This site on a chalcone isomerase domain-containing protein from Burkholderiales poses a mixed chemical problem: exposed aromatic side chains and a greasy helical face lie among charged groups. A binder has to cover the former without stranding the latter.

Target: MTTRRTALTYVMHAALVSGAGGLAVEAHANTSAAAPGFVRTLLRGTPRLIGQHRFTYWGFEVYDASLWASAAFAPEDWAKQTLMLELRYLRDFKGTDIAQRSIDEMQGQRALTTNQKQNWAGVLQTLIPNVRNGERITGVYAPDKGMQLWHQDRALGEVTDTELAQRFFGIWLAPETSQRQLRQQLLAGAQL

Starting binder, 64 residues forming two helices and a tail: MDFSEEHRERLDREMRESMRRYLRRKYRKALGELADSEEIKELIEEMIDEEIERIGKPGEKLPI

Modelled complex:
């Protein structure tokens, strides 16, 4: 029992490390829906769907994420380009929990000062509402201007703190993200 | 929907159930036909229980 049991437990532990992406490709990415009208106004021109992915955490489905940007979008310089990220939630979440998890991820990527943590948590808690299954939070990121958030079609407000805006979108788009498959899929349609 | 402590507890419970199904699928795939024996099925459930206990409250760590 000991040698066979030990070998089998090793195999099972190794399976967790290797990560299987077999679930991700149910939605065909070739369906390019037009961006919402308010997004076209903000992005100036005809935005394109760069990537789309259903985010799961241990099999638990959290949201469908979609990245929209211009046809010239360069993923290595995402932080210097205007873009739109849409999250369509698949569960109900408290806005305060969304805000707190956002701060946690930013902290994990690069430590926040005490003042940043306090101030940014306050901004995000004020800005981000509770969401129900099927509802969208949409963010438009404009380098050097900040970001603007929407819940469904309702404007939530604008953040002119450009560092907060960059770190917030870095949750999904920075190389330091804790969710590398999500980042990879959101950027998959960009030209190399 | 009410975002009470009851909602948070339900979320944790649903996440653990999802994690059990996910781990069971991964382990059965890794072991192939060996997973058909009752001895190995029991081992798989022991491994799942160990991982669930190690993770604790998954709702507090869910990236949303």
């Amino acid at each position: 029992m000991t040698t066979r049991r030990t070998a089998l437990t090793y195999v099972m532990h190794a399976a967790l490390v290797s990560g299987a992406g077999g679930l991700a490709v149910e939605a065909h990415a070739n369906t390019s829906a037009a961006a919402p009208g308010f997004v076209r106004t903000l992005l100036r021109g005809t935005p394109r769907l760069i990537g789309q992915h259903r985010f799961t955490y241990w099999g638990f489905e959290v949201y469908d994420a979609s990245l929209w940007a211009s046809a010239a979008f360069a993923p290595e310089d995402w932080a210097k380009q205007t873009l739109m990220l849409e999250l369509r939630y698949l569960r109900d979440f408290k806005g305060t929990d969304i805000a707190q998890r956002s701060i946690d991820e930013m902290q994990g990527q690069r430590a926040l000062t005490t003042n940043q943590k306090q101030n940014w948590a306050g901004v995000l808690q004020t800005l981000i509402p509770n969401v129900r299954n099927g509802e969208r939070i949409t963010g438009v990121y404009a380098p050097d201007k900040g970001m603007q958030l929407w819940h469904q079609d309702r404007a939530l407000g604008e953040v002119t703190d450009t560092e907060l805006a960059q770190r917030f979108f870095g949750i999904w788009l920075a190389p330091e993200t804790s969710q590398r498959q999500l980042r990879q899929q959101l950027l998959a349609g960009a030209q190399l | 929907m009410d975002f009470s402590e009851e909602h948070r507890e339900r979320l944790d419970r649903e996440m653990r159930e999802s994690m059990r199904r996910y781990l069971r699928r991964k382990y059965r795939k890794a072991l192939g036909e060996l997973a058909d024996s009752e001895e190995i099925k029991e081992l798989i459930e022991e491994m799942i229980d160990e991982e669930i206990e190690r993770i604790g409250k998954p709702g507090e760590k869910l990236p949303i």

All structures and binding outcomes here are computed, not measured. Each design makes substitutions in the incumbent, the best binder so far. Residues are the binder's unless marked as the target's.

## Design 1

Predicted affinity after F3Y/E60A/P63R: greatly reduced. In the incumbent, F3 lies against target F93 and K94, and P63 against target F55 and Y57. Arginine may suit that aromatic surface poorly, but the variant has no reliable pose to check.

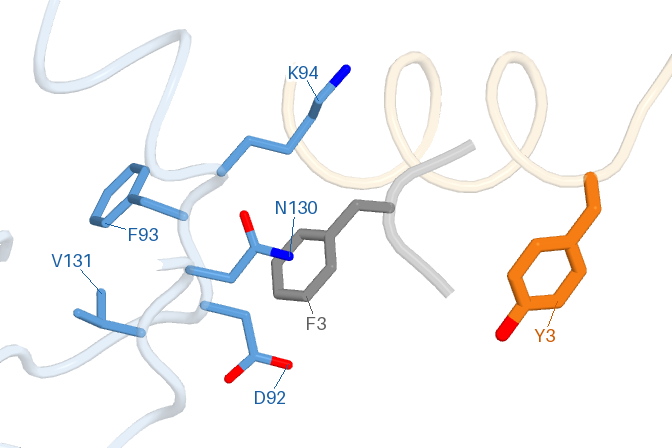
F3Y overlaid on the earlier pose near target D92, F93 and K94, with the old side chain gray, the new orange and the target blue. These views use one predicted model apiece and draw its polar contacts as dashes; some don't hold up in repeat predictions, and the text doesn't count them.

## Design 2

Computed binding verdict for S18W/K26T/I40W/E46Q: much worsened. Tryptophan cannot reproduce the S18 hydroxyl's hydrogen bonds to the backbone of target W58, G59 and F60, and glutamine cannot keep the E46 salt bridge to target R5. Either loss could matter; the modelled placement is uncertain.

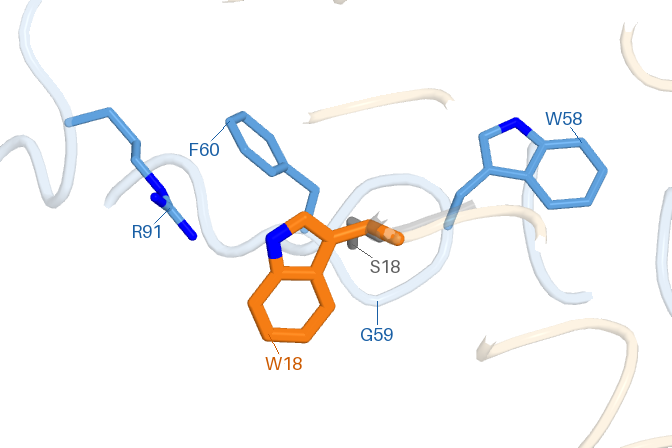
S18W beside target W58, G59 and F60.

## Design 3

Predicted binding strength for H7F/K57Q/G59Y/E60D seems far higher than the incumbent's, and all four substitutions carry forward. G59 only grazes target R101, whereas Y59 covers target F93, hydrogen-bonds to target D97 and binds R101 through its backbone. Offering both a ring and a hydroxyl plausibly suits this mixed patch, though tyrosine's share is not isolated.

F7 stays against target D92 without histidine's hydrogen bond. The backbone bond from position 60 to target R101 goes as L62 gains one, and position 57 remains off the interface.

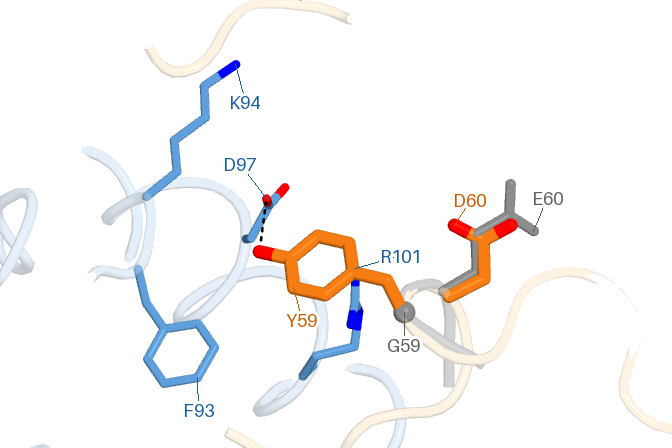
G59Y/E60D with target F93, D97 and R101.

## Design 4

Expected affinity after S18Y/Y22F/L43Y/I64L: essentially unchanged, so the incumbent stays. Y18 gives up serine's hydrogen bonds but rests on target G59 and F60, while Y43 adds hydrogen bonds to target R5 and T9. F22 keeps target W58, and L64 keeps most of isoleucine's contacts. Gains and losses may cancel.

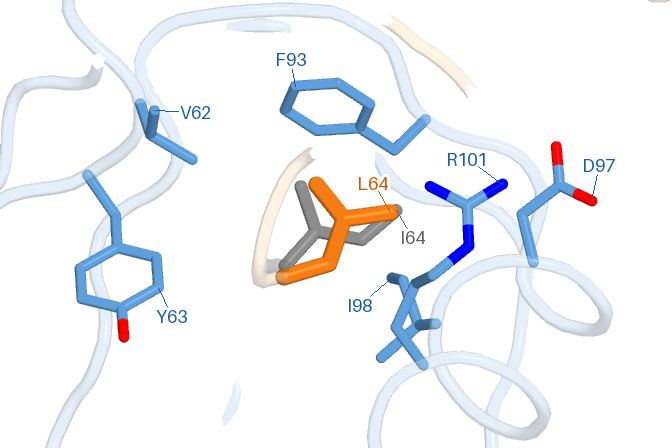
I64L among target V62, F93, I98 and R101.

## Design 5

Modelled binding verdict for K26E/Y59L/L62Q: sharply worsened, with no trustworthy pose. Leucine lacks the hydroxyl that Y59 offers target D97, and glutamine is a polar replacement for L62, which nestles among target Y57, F60 and F93. K26's hydrogen bond to the backbone of target A15 is also forfeited.

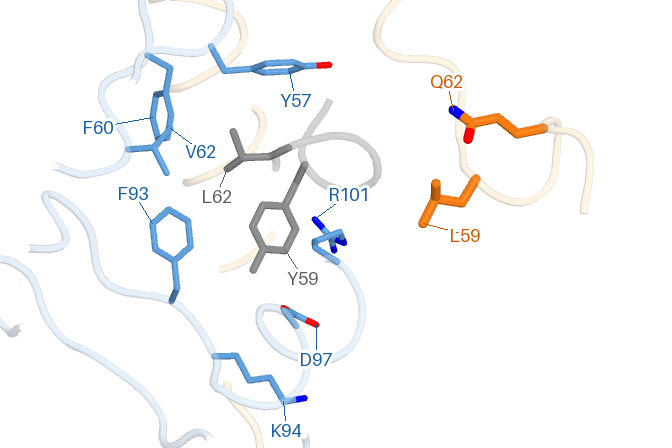
Y59L/L62Q overlaid on the earlier pose near target Y57, F60, F93 and D97.

## Design 6

Predicted binding for Y22R/Y59Q/I64L seems far weaker than the incumbent's, and the binder cannot be placed with confidence. I64L is tolerated in design 4, so suspicion falls on losing the rings of Y22, against target W58, and Y59, against target F93.

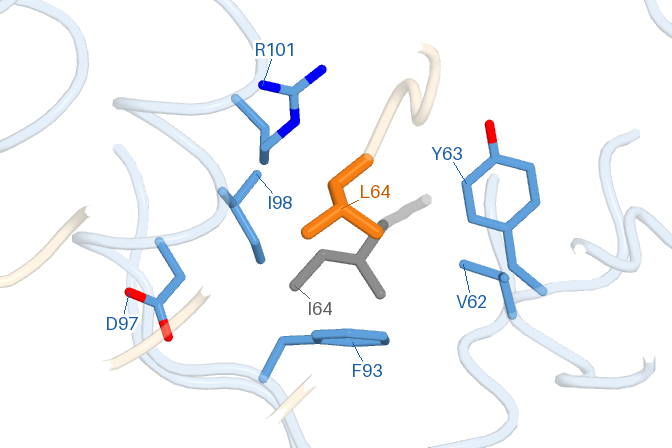
I64L near target V62, F93 and I98.

## Design 7

Computed affinity after L23F/M47S/I64A: greatly reduced. F23 retains leucine's partners, target L16 and W58, but S47 no longer reaches target T9 or H13. A64 withdraws from target V62, F93 and I98, and Y59 also loses target F93. The smaller side chains probably leave hydrophobic surface uncovered.

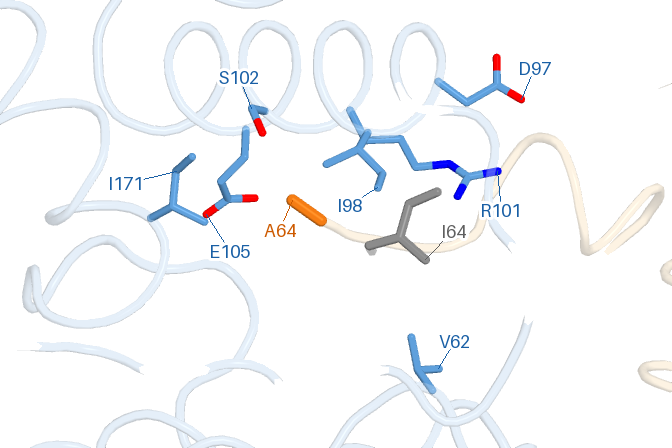
I64A with target V62, I98 and R101.

## Design 8

Predicted binding verdict for M19L/I44V/K61R: much worsened, without a dependable pose. M19 lies on target W58, while I44 and K61 only skim the target. Branched leucine may fit the indole less well than flexible methionine, but the contacts do not explain so large a drop.

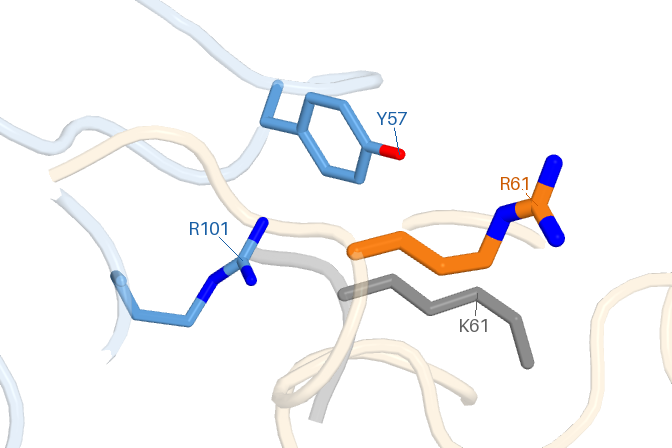
K61R beside target Y57 and R101.

## Design 9

Modelled binding strength for D12N/K26E/E53K seems higher than the incumbent's, and this design takes over. Positions 12 and 53 make no lasting target contact before or after, and E26 drops the hydrogen bond to target A15, so contacts do not account for the gain. K26E now looks an unlikely sole cause of the decline in design 5.

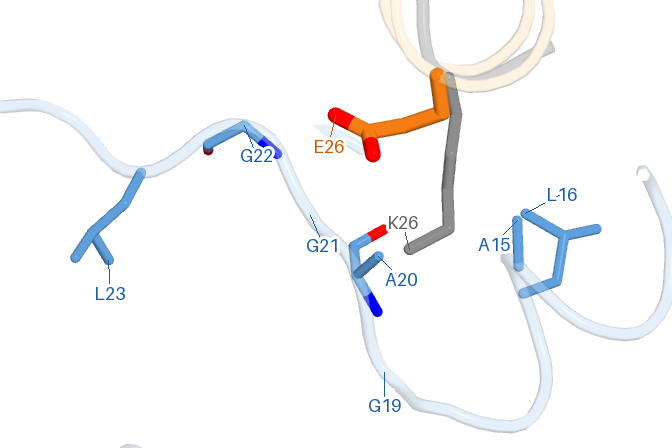
K26E near target A15, L16 and G19.

## Design 10

Expected affinity after F3V/E14Y/K61M/P63F: steeply reduced. The substitutions shrink F3 beside target F93, remove the E14 salt bridge to target R91, and replace rigid P63 against target F55 and Y57. With the pose unresolved, their effects cannot be separated.

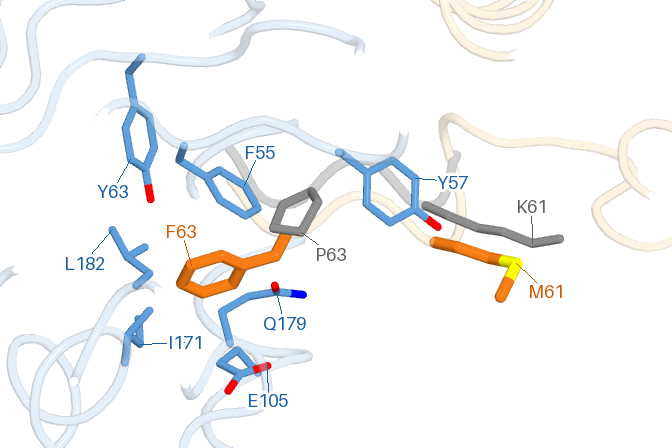
P63F/K61M near target F55, Y57 and Q179.

## Design 11

Computed binding verdict for F3L/R10E/I55V: improved, making this the incumbent. L3 leaves the interface, and F7 picks up the former F3 partners, target F93 and K94. E10 brushes target R91, where an acid should be more welcome than arginine, and L11 gains contact with R91. V55 eases away from target W58. F7 may simply make the ring at position 3 unnecessary.

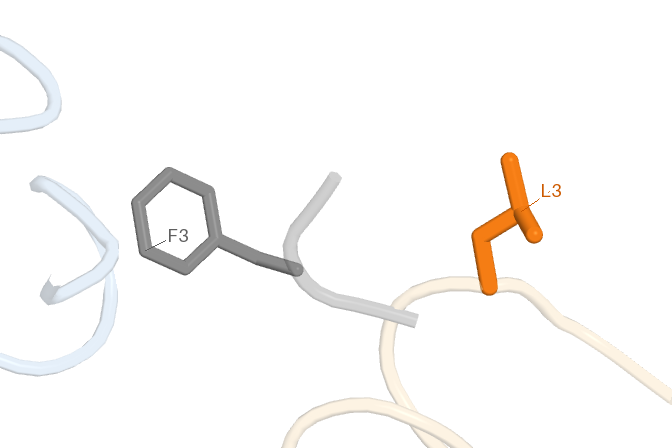
F3L, with the old binder overlaid on the new pose and no target residue close enough to draw.

## Design 12

Predicted binding for F7Q/V55I/D60E seems weaker than the incumbent's. Q7 loses phenylalanine's hold on target D92, F93 and K94, and L11 slips off target F60 and R91. I55 makes only glancing contact. E60 gains a salt bridge to target R101, which apparently cannot make up for the lost packing.

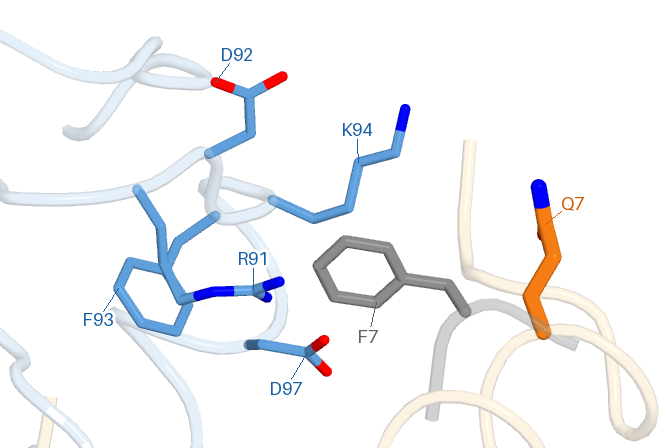
F7Q beside target D92, F93 and K94.

## Design 13

Modelled affinity after F7E/A30E/L62F/P63F: greatly reduced. E7 abandons target F93 and only grazes K94, while E30 meets target A15. F62 loses target F60 and the backbone bond to target R101. F63 leaves target Y57 but reaches target I171, W172 and L182; this wider hydrophobic reach does not rescue the combination.

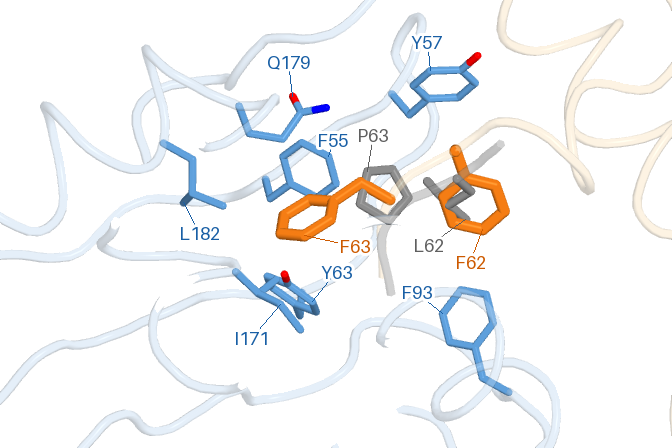
P63F/L62F among target F55, Y57, F93 and L182.

## Design 14

Expected binding verdict for Y59L/K61R/L62Q: much worsened. L59 keeps its backbone bond to target R101 but loses target F93 and D97. Q62 likewise keeps its backbone bond while leaving target F60, V62 and F93, and R61 settles on target Y57. As the backbone bonds survive, the side chains at 59 and 62 are the likely deficit, consistent with design 5.

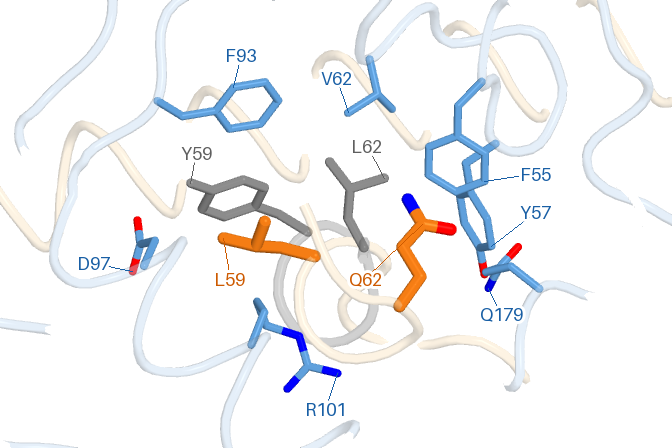
L62Q/Y59L with target Y57, F93, D97 and R101.

## Design 15

Computed binding strength for L23Q/A30M/M47I seems lower than the incumbent's. Q23 keeps target L16 but loses W58, and I47 falls short of target H13, as S47 does in design 7. M30 adds packing against target M12 and A15, seemingly too little to compensate.

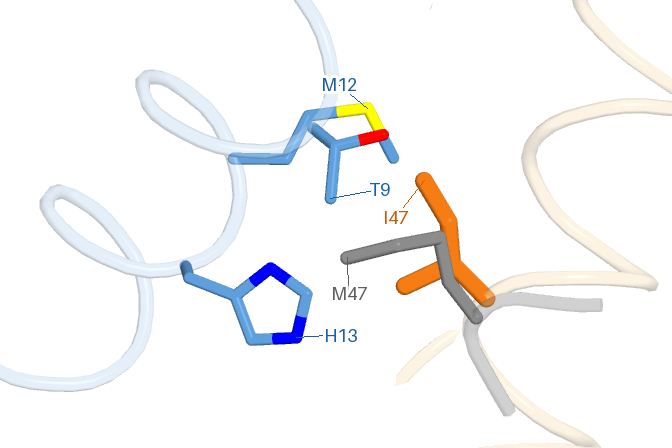
M47I against target T9, M12 and H13.

## Design 16

Predicted affinity after M19Q/E51R/L62F: sharply reduced. Q19 and R51 both still touch target W58, though glutamine is a more polar cover than methionine. F62 shifts toward target F55 and away from F60 and F93, and both it and Y59 lack their backbone bonds to target R101. Together with design 13, this suggests that a ring at 62 seats the tail poorly.

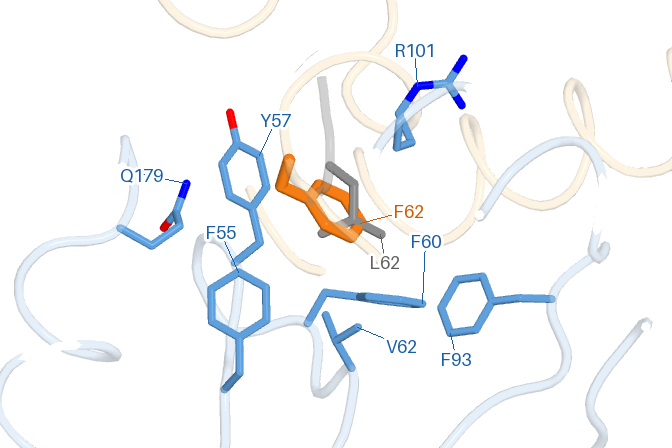
L62F among target F55, Y57, F60 and F93.

## Design 17

Modelled binding verdict for L11A/E14Q/M19I: much worsened. A11 is too short to reach target F60 and R91, and neutral Q14 forfeits the salt bridge to R91. I19 stays on target W58, but the unchanged S18 loses its hydrogen bonds to the target backbone, hinting that the first helix sits differently.

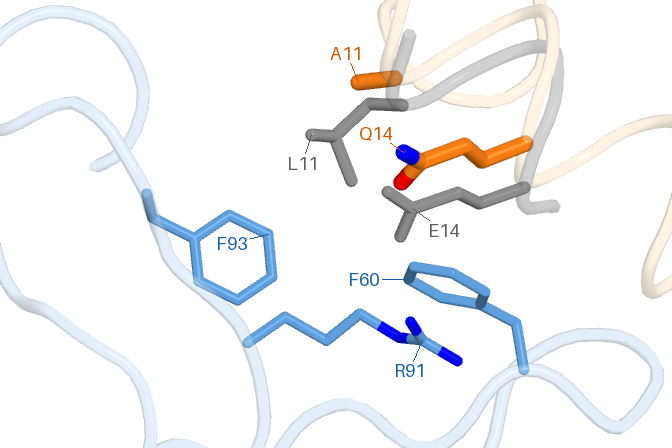
L11A/E14Q beside target F60 and R91.

## Design 18

Expected binding for E10G/S18D/L23E seems far weaker than the incumbent's. D18 trades serine's hydrogen bonds for a salt bridge to target R91, E23 leaves target L16, and G10 loses a marginal contact with R91. Since design 4 tolerates tyrosine at 18, the lost bonds alone may not be the cause. Charges beside hydrophobic surface, or a helix-weakening glycine, could contribute.

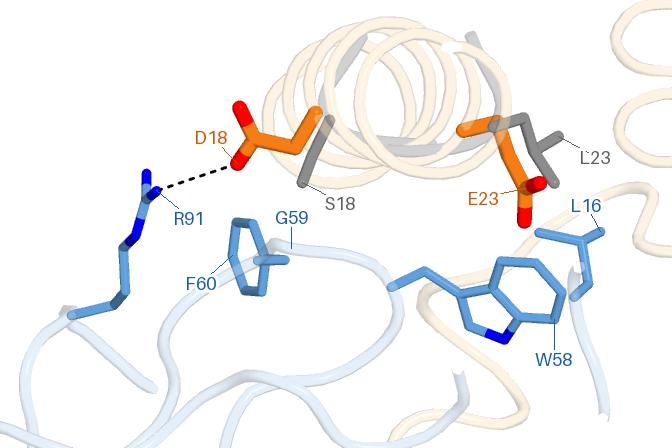
S18D/L23E with target L16, W58, F60 and R91.

## The best design and what the predictions favor

Design 11 is the best overall, with a confidently modelled interface and predicted binding far above the start. It combines the substitutions of designs 3, 9 and 11.

Final binder: MDLSEEFREELNREMRESMRRYLRREYRKALGELADSEEIKELIEEMIDEEIKRVGQPYDKLPI

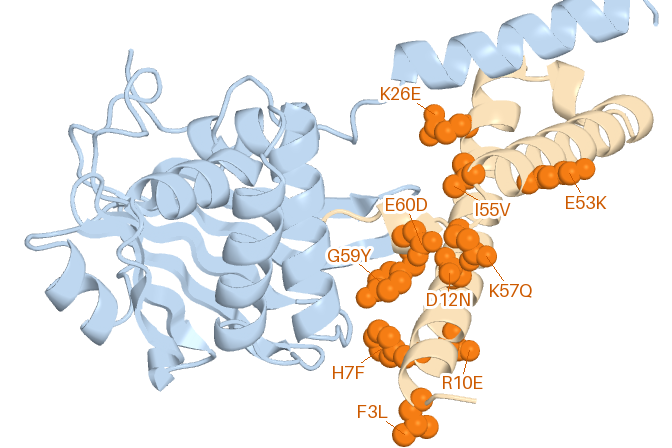
The final complex, with the target pale blue, the binder pale orange and side chains that differ from the start as orange spheres.

Because substitutions come in groups, preferences at single positions are inferences. The predictions favor hydrophobic coverage of target Y57, W58, F60 and F93. In the first helix, this means phenylalanine at 7, leucine at 11 and 23, methionine at 15 and 19, and an aromatic ring at 22. In the tail, it means tyrosine at 59 to reach both target F93 and D97, leucine at 62, proline at 63, and isoleucine or leucine at 64. Y27, L31, L43 and the long M47 cover the target's helical face around M12.

Polar groups are favored where they have partners: E14 with target R91, E39 and E46 with target R4 and R5, S18 with the target backbone, and the tail's backbone with target R101. Avoid shrinking the packing side chains at 11, 47 and 64, making 7, 19, 23 or 62 polar, or putting a ring at 62. No variant that gains a salt bridge while giving up this packing comes out ahead in predicted binding.